Side-chain requirements of a minibinder against an ATP-cone domain protein

An acidic, largely polar protein surface is a difficult place to build an interface. Its carboxylates and backbone carbonyls are well served by water, so a binder that covers them must supply replacement hydrogen bonds while making use of what little nonpolar surface there is. The site considered here, on an ATP-cone domain-containing protein from Candidatus Staskawiczbacteria, poses this problem. All structures and outcomes below come from computational prediction, not from an assay.

Target sequence: MANFVVKKDGTKSTFDIEKMKAGIKAAATEAELSDGEADNIAEEVSNLVTTSIEDQEEVTSSDIREKILSELDISYPIVAESWRSHEESKG

Starting design, a 93-residue minibinder: MTAEELLAKLVRVLRDRPEEAIRAFVLFVRYLRAAEREGVSSEDAAREAAEVIRRVPRARRAAIRMADRFSKDGQLTERFRELLRLLKRELER

Co-folded model of the target and the binder:
């Protein structure tokens, strides 16, 4: 399982699945999916991403982002677009 | 972005990229959220968007298809599906 996430500024943090789930859920609820659907998507995608990185001691935050969007593009394109749109609004 | 800027972007996407229904949908949601921050109810904002969109025939057709498609999407809240049906009705006037 991945132990650390390397951020843009070079600092490390422990991989936090609950933070990832919260981000995915936020993107889904911002796109007007119901809370039940948002929870299901967050759980499903976070589990897939966690499995995909489980053998890496360190991953970048950018790599995690790309893995999340890859899964969302496949199964939940509304949520993927919501995530990208939110990133654009922050500039 | 302001509601006005988001609506302008939504119209351009509907006109120029009518196949990108998901992008148009997310822009519409963002527009409604911006309008609420500016003190306009979602119902009034949807009516205003319809008024602007229906003046552009290609955008109008794309918006009707988008609203129809997503008003049937069981993953969305019922309140929002009702709002999409309102949008469709206003576009068809």
């Amino acid at each position: 399982m991945a132990n650390f996430v390397v951020k843009k500024d070079g600092t490390k943090s422990t991989f936090d699945i609950e933070k990832m789930k919260a981000g995915i859920k936020a993107a889904a609820t911002e796109a007007e999916l119901s809370d039940g659907e948002a929870d299901n998507i967050a759980e499903e995608v976070s589990n897939l991403v966690t499995t995909s990185i489980e053998d890496q001691e360190e991953v970048t935050s950018s790599d995690i982002r790309e893995k999340i969007l890859s899964e969302l593009d496949i199964s939940y394109p509304i949520v993927a677009e919501s995530w990208r749109s939110h990133e654009e609004s922050k500039g | 972005m302001t509601a006005e800027e988001l609506l302008a972007k939504l119209v351009r996407v509907l006109r120029d990229r009518p196949e990108e229904a998901i992008r148009a949908f997310v822009l519409f949601v963002r527009y409604l959220r911006a309008a609420e921050r500016e003190g306009v109810s979602s119902e009034d904002a949807a009516r205003e968007a319809a008024e602007v969109i229906r003046r552009v025939p290609r955008a109008r057709r794309a918006a009707i298809r988008m609203a129809d498609r997503f008003s049937k999407d069981g993953q969305l809240t019922e309140r929002f599906r009702e709002l999409l049906r309102l949008l469709k009705r206003e576009l068809e006037r």

On the target, a helix carrying Thr29, Glu30 and Ala31 runs into a loop formed by Glu32, Leu33 and Ser34, with Glu37 just beyond. Another helical stretch presents Pro77, Ile78, Glu81 and Ser85. The starting binder meets both regions with helix 2, and adds contacts from helix 4, helix 5 and the loop between them. Each step mutates the best design so far and is compared with it.

Step 1. F25W is strongly disfavored by the calculation. In the starting design, Phe25 on binder helix 2 rests against target Ile78, one of the site's few hydrophobic side chains. With tryptophan, the model cannot place the binder on the target with confidence, so there are no new contacts to interpret. The fused indole ring may be too wide for the space that the phenyl ring occupies. Phe25 stays.

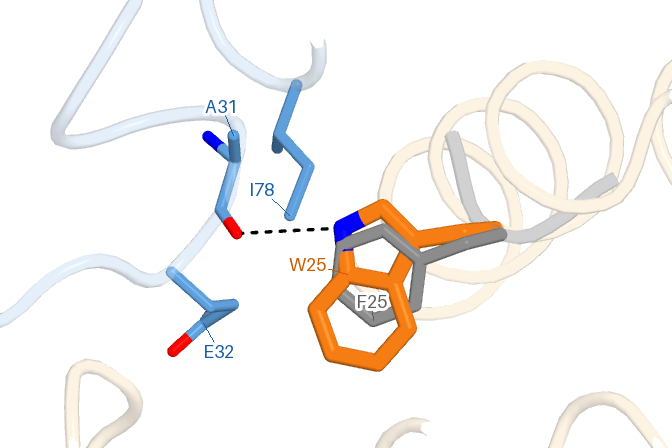
F25W near target Ala31, Glu32 and Ile78, with the old side chain in gray, the new one in orange and target residues in blue. In every panel, a dashed line is a polar contact in that particular model; the text counts only contacts that most of the models share.

Step 2. V26Y underperforms in silico by a wide margin. Binder Val26, the next residue along helix 2, lies against target Glu81, and the tyrosine variant yields no dependable model of the complex. A plausible reading is that the helices approach closely here, leaving room for a compact side chain but not for an aromatic ring. The mutation is dropped.

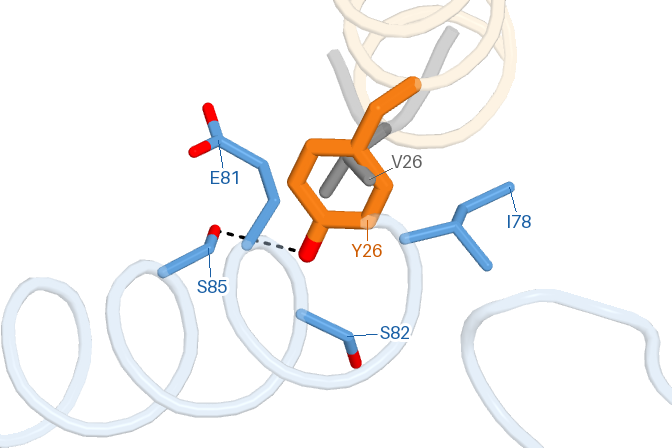
V26Y with target Ile78, Glu81, Ser82 and Ser85.

Step 3. The pair V29L and T77D is disfavored by the calculation. Binder Val29 on helix 2 touches target Glu32, while binder Thr77, in the loop, forms a backbone-to-backbone hydrogen bond with that glutamate and contacts target Ser34. The variant's placement on the target is uncertain. Leucine could crowd Glu32 and aspartate could repel it, but the two effects cannot be separated. Neither mutation is kept.

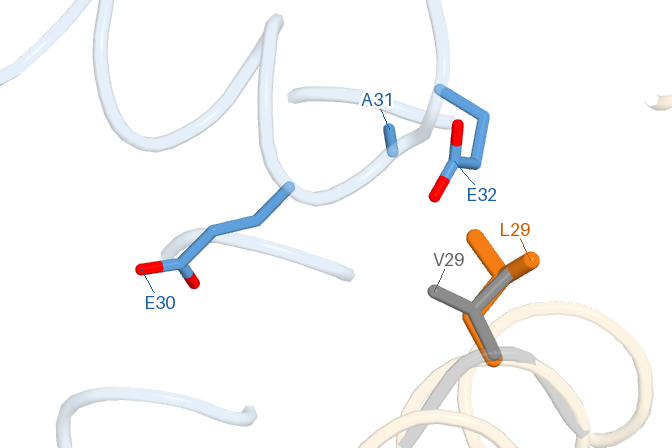
V29L with target Glu30, Ala31 and Glu32.

Step 4. F80M together with E82R outperforms the starting design in silico. Both lie on binder helix 5. Met80 sits against target Glu32 as Phe80 does, and position 82 makes no lasting target contact as either glutamate or arginine. Elsewhere, binder Arg79 gains a salt bridge to Glu32 and binder Val29 loses its contact with it. Flexible methionine may let Glu32 settle differently, and the charge reversal may suit an acidic target, but neither mutation can be credited alone. Both are carried forward.

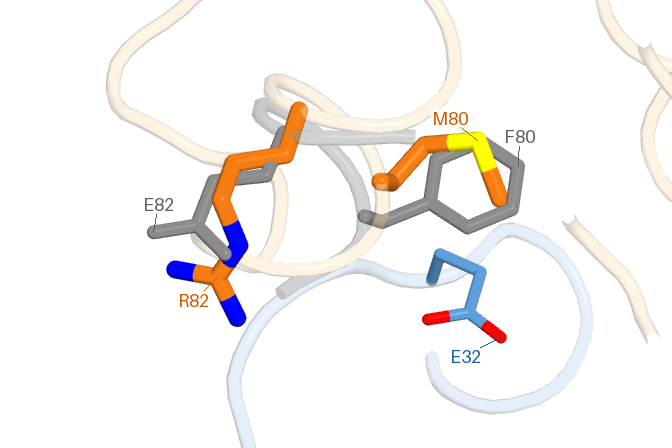
F80M and E82R with target Glu32.

Step 5. The calculation strongly favors F25Y. Binder Tyr25 preserves the phenylalanine's contact with target Ile78, and it also touches target Ala31 and hydrogen-bonds to its backbone. Tyrosine keeps the width of the original ring, unlike tryptophan, and adds a hydroxyl at the tip. The gain probably comes from pairing that hydroxyl with a backbone group while retaining the nonpolar packing. This variant becomes the best design so far.

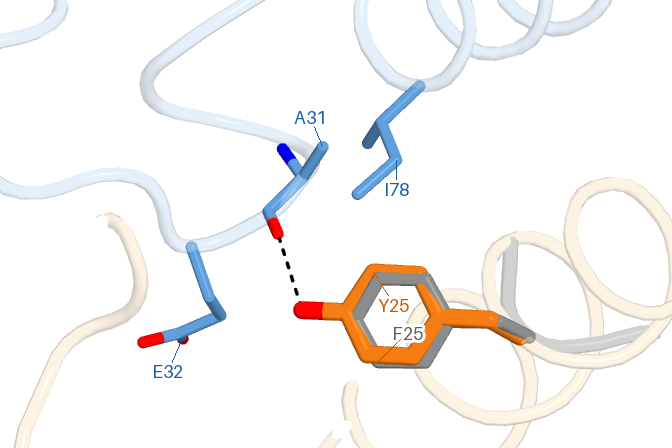
F25Y with target Ala31, Glu32 and Ile78.

Step 6. Q75W underperforms in silico. Gln75, in the binder loop, makes a main-chain hydrogen bond with target Ser34, and both touches and hydrogen-bonds to target Glu37. Tryptophan retains the main-chain bond and the packing on Glu37 and reaches target Tyr76, but the hydrogen bond to Glu37 disappears. The added aromatic contact apparently fails to compensate for leaving a carboxylate without its polar partner. Gln75 is retained.

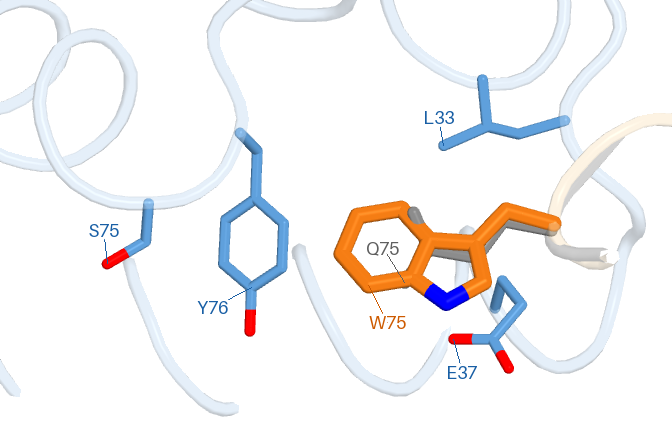
Q75W with target Leu33, Glu37, Ser75 and Tyr76.

Step 7. R30Q leaves the calculated outcome essentially unchanged. Arg30 on binder helix 2 hydrogen-bonds to target Ser85, whereas the shorter glutamine only grazes it. That bond therefore seems to contribute little, as is common for polar contacts that compete with water. With no advantage to the mutation, Arg30 remains.

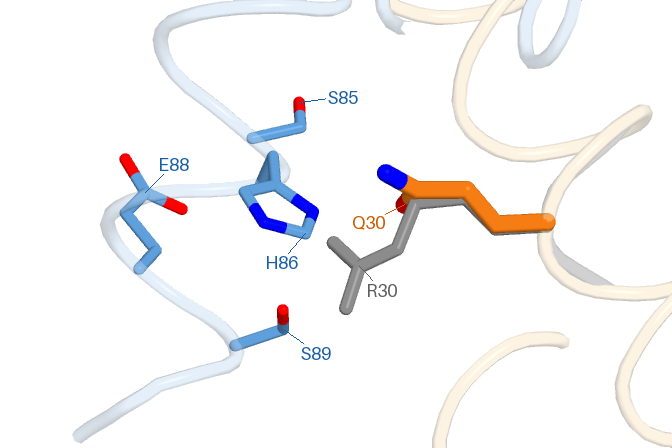
R30Q with target Ser85, His86, Glu88 and Ser89.

Step 8. At the same position, R30P is disfavored by the calculation. Proline gives up the hydrogen bond to target Ser85 and has no consistent target contact. Since glutamine also gives up that bond without penalty, the likelier cause is the backbone: proline lacks the amide hydrogen that a helix needs and may distort binder helix 2. The mutation is discarded.

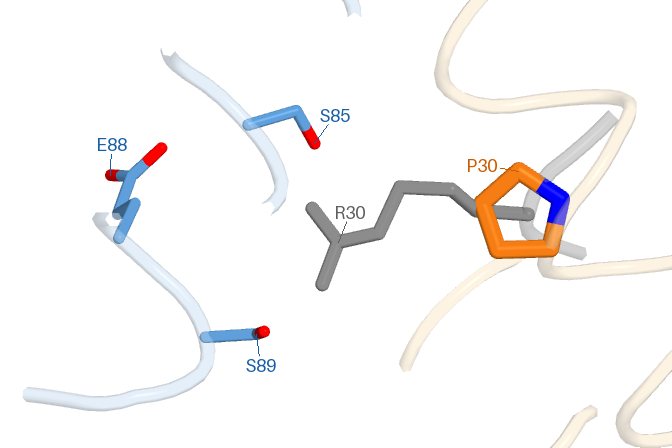
R30P with target Ser85, Glu88 and Ser89.

Step 9. L76Q underperforms the best design so far in silico. Binder loop residue 76 lies against target Leu33 whether it is leucine or glutamine, so the pattern of contacts does not explain the loss. Chemically, a leucine-to-leucine contact buries nonpolar surface, while an amide in the same place may shed water without finding a partner. The binder keeps Leu76.

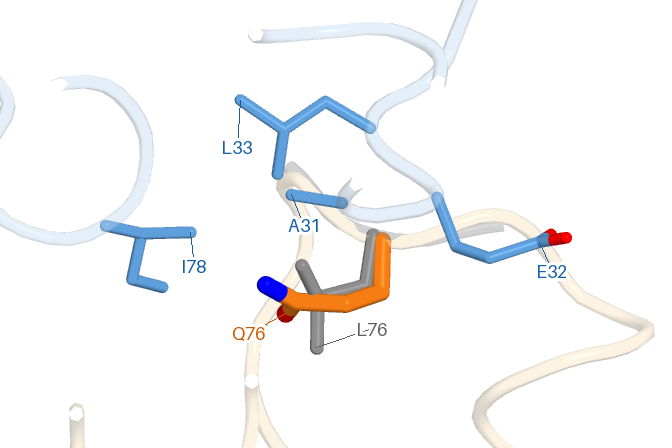
L76Q with target Ala31, Glu32, Leu33 and Ile78.

Step 10. M80I is favored by the calculation. Ile80 on binder helix 5 contacts target Glu32 just as methionine does, and no new interaction accounts for the gain. One possibility is that the shorter, branched side chain offers a firmer surface for the aliphatic part of the glutamate. Ile80 joins Tyr25 and Arg82 in the best design so far.

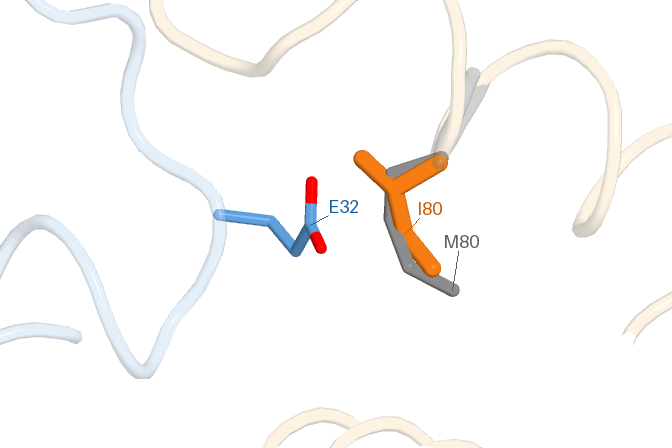
M80I with target Glu32.

Step 11. F70R makes no appreciable difference in silico. Phe70 on binder helix 4 touches target Ile78, and arginine maintains the contact, perhaps through its methylene chain. An aromatic ring thus appears unnecessary on this side of Ile78, although the positive charge brings no evident benefit. Phe70 is left in place.

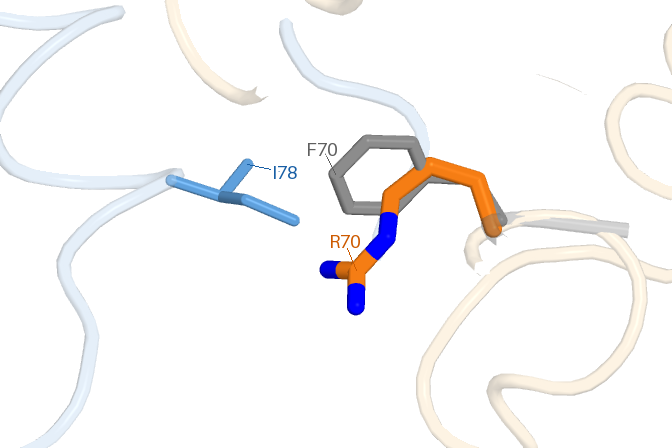
F70R with target Ile78.

Step 12. Combining R23N with R30Q is disfavored by the calculation. On binder helix 2, Asn23 still contacts target Glu81 as Arg23 does, while Gln30 trades the hydrogen bond to target Ser85 for glancing contact with Ser85 and His86. R30Q alone is neutral in step 7, albeit in an earlier design, which points toward R23N or the combination. Asparagine removes a positive charge beside Glu81 and is a poorer helix former, and either could matter. Both arginines stay.

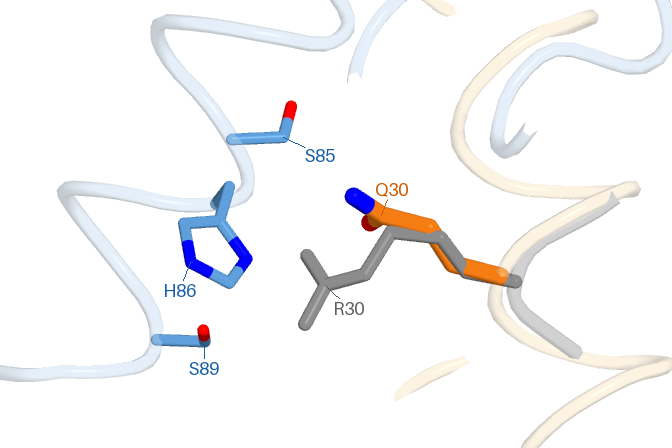
R30Q with target Ser85, His86 and Ser89.

Step 13. R23K performs about as well in silico as the best design so far. Binder Lys23 keeps the arginine's contact with target Glu81 and adds a salt bridge to it, with no net gain. Taken with step 12, this suggests that either long, basic side chain serves here and that a distinct ion pair is optional. The mutation is not adopted.

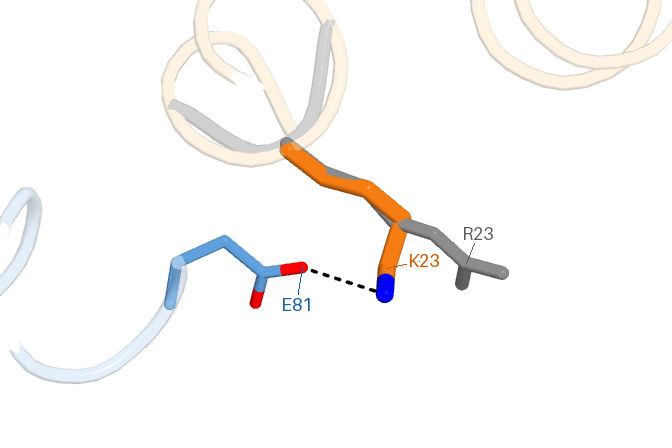
R23K with target Glu81.

Step 14. The calculation is indifferent to R79S. Serine on binder helix 5 is too short to continue the salt bridge from Arg79 to target Glu32, and it makes no persistent target contact. That bridge first appears with the improvement in step 4, yet it is dispensable here, a reminder that a contact accompanying a gain need not cause it. Arg79 is kept.

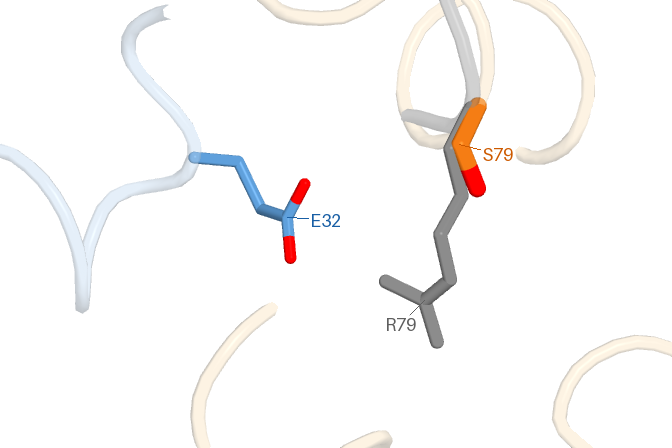
R79S with target Glu32.

Step 15. Y25T is heavily disfavored by the calculation. Binder Thr25 loses both the hydrogen bond to the target Ala31 backbone and the packing on target Ile78. The effect spreads: binder Arg33 no longer bonds to the target Glu30 backbone, and binder Gln75 loses its hydrogen bonds to target Ser34 and Glu37. New contacts from binder Val26, Leu76 and Thr77 to target Ser82, Ile78 and Leu33, respectively, suggest that the binder shifts. A hydroxyl seems of little use without the ring that positions it and fills the space. Tyr25 stays.

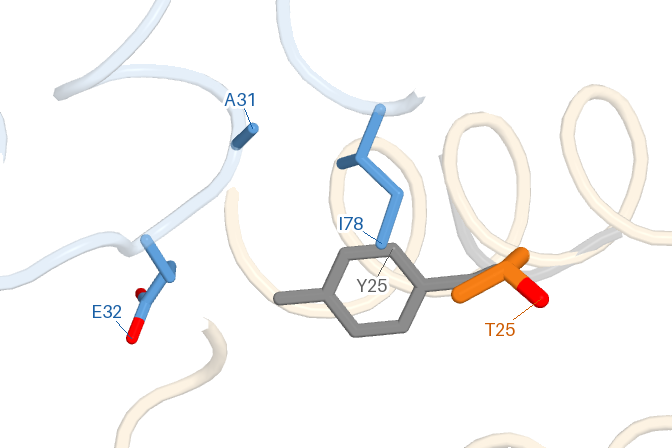
Y25T with target Ala31, Glu32 and Ile78.

Step 16. R33N is roughly neutral in silico. Arg33 on binder helix 2 hydrogen-bonds to the backbone of target Thr29 and Glu30, lies against Glu30 and forms a salt bridge with target Glu32. Asparagine merely brushes Glu30. The contacts do not explain why so extensive a loss is tolerated, though the cost of desolvating arginine may offset its bonds. Arg33 is retained.

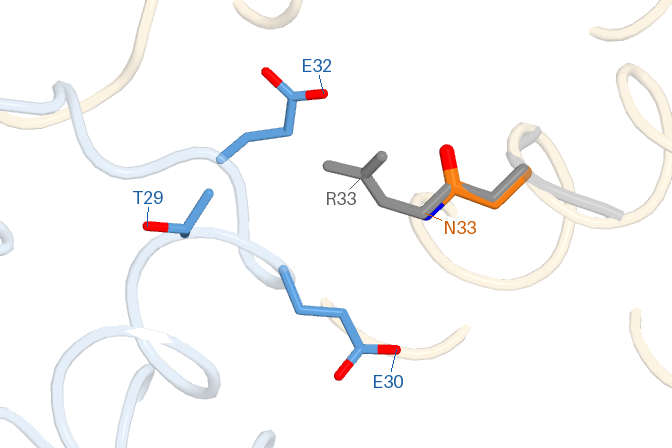
R33N with target Thr29, Glu30 and Glu32.

Step 17. K9E is neither favored nor disfavored by the calculation. In the best design so far, Lys9 on binder helix 1 forms a salt bridge with target Glu88, while glutamate makes no sustained target contact. The tolerance of a full charge reversal suggests a peripheral, well-solvated ion pair. Lys9 remains.

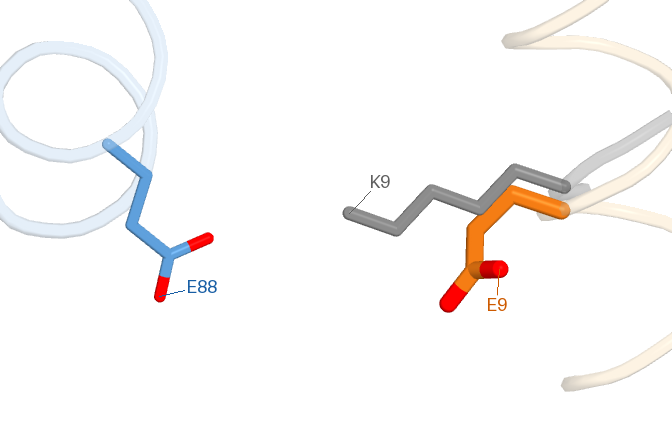
K9E with target Glu88.

The best design overall is that of step 10. It carries F25Y, F80I and E82R relative to the starting design, far outperforms it in silico and has a confidently predicted interface.

Final design: MTAEELLAKLVRVLRDRPEEAIRAYVLFVRYLRAAEREGVSSEDAAREAAEVIRRVPRARRAAIRMADRFSKDGQLTERIRRLLRLLKRELER

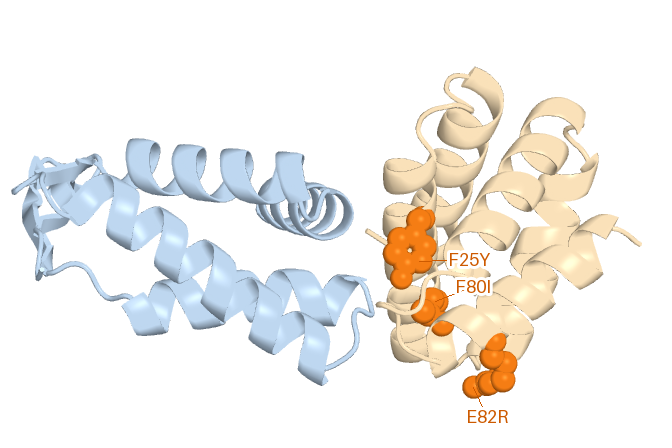
The final complex, with the target in pale blue, the binder in pale orange and the side chains that differ from the start as orange spheres.

For this target, the predictions favor close fit around Ala31, Leu33 and Ile78, supported by a few well-placed hydrogen bonds. Binder position 25 stands out: tyrosine packs on target Ile78 and bonds to the Ala31 backbone, whereas tryptophan and threonine both fare very poorly. Elsewhere on the binder, the predictions prefer compact valine at 26, hydrophobic leucine at 76 against target Leu33, glutamine at 75 to bond with target Glu37, and isoleucine at 80 against target Glu32. A long, basic residue appears suitable at 23. Val29 with Thr77 is preferred over the one alternative pair examined, and the contribution of Arg82 is unresolved.

Despite the acidic surface, the salt bridges from binder positions 9, 33 and 79 can each be removed with little predicted effect, although their joint removal is untested. Position 70 accepts arginine and position 30 glutamine. The predictions argue against bulkier rings at 25 and 26, a short side chain at 25, proline within helix 2, a polar residue at 76, and trading the hydrogen bond at 75 for aromatic contact.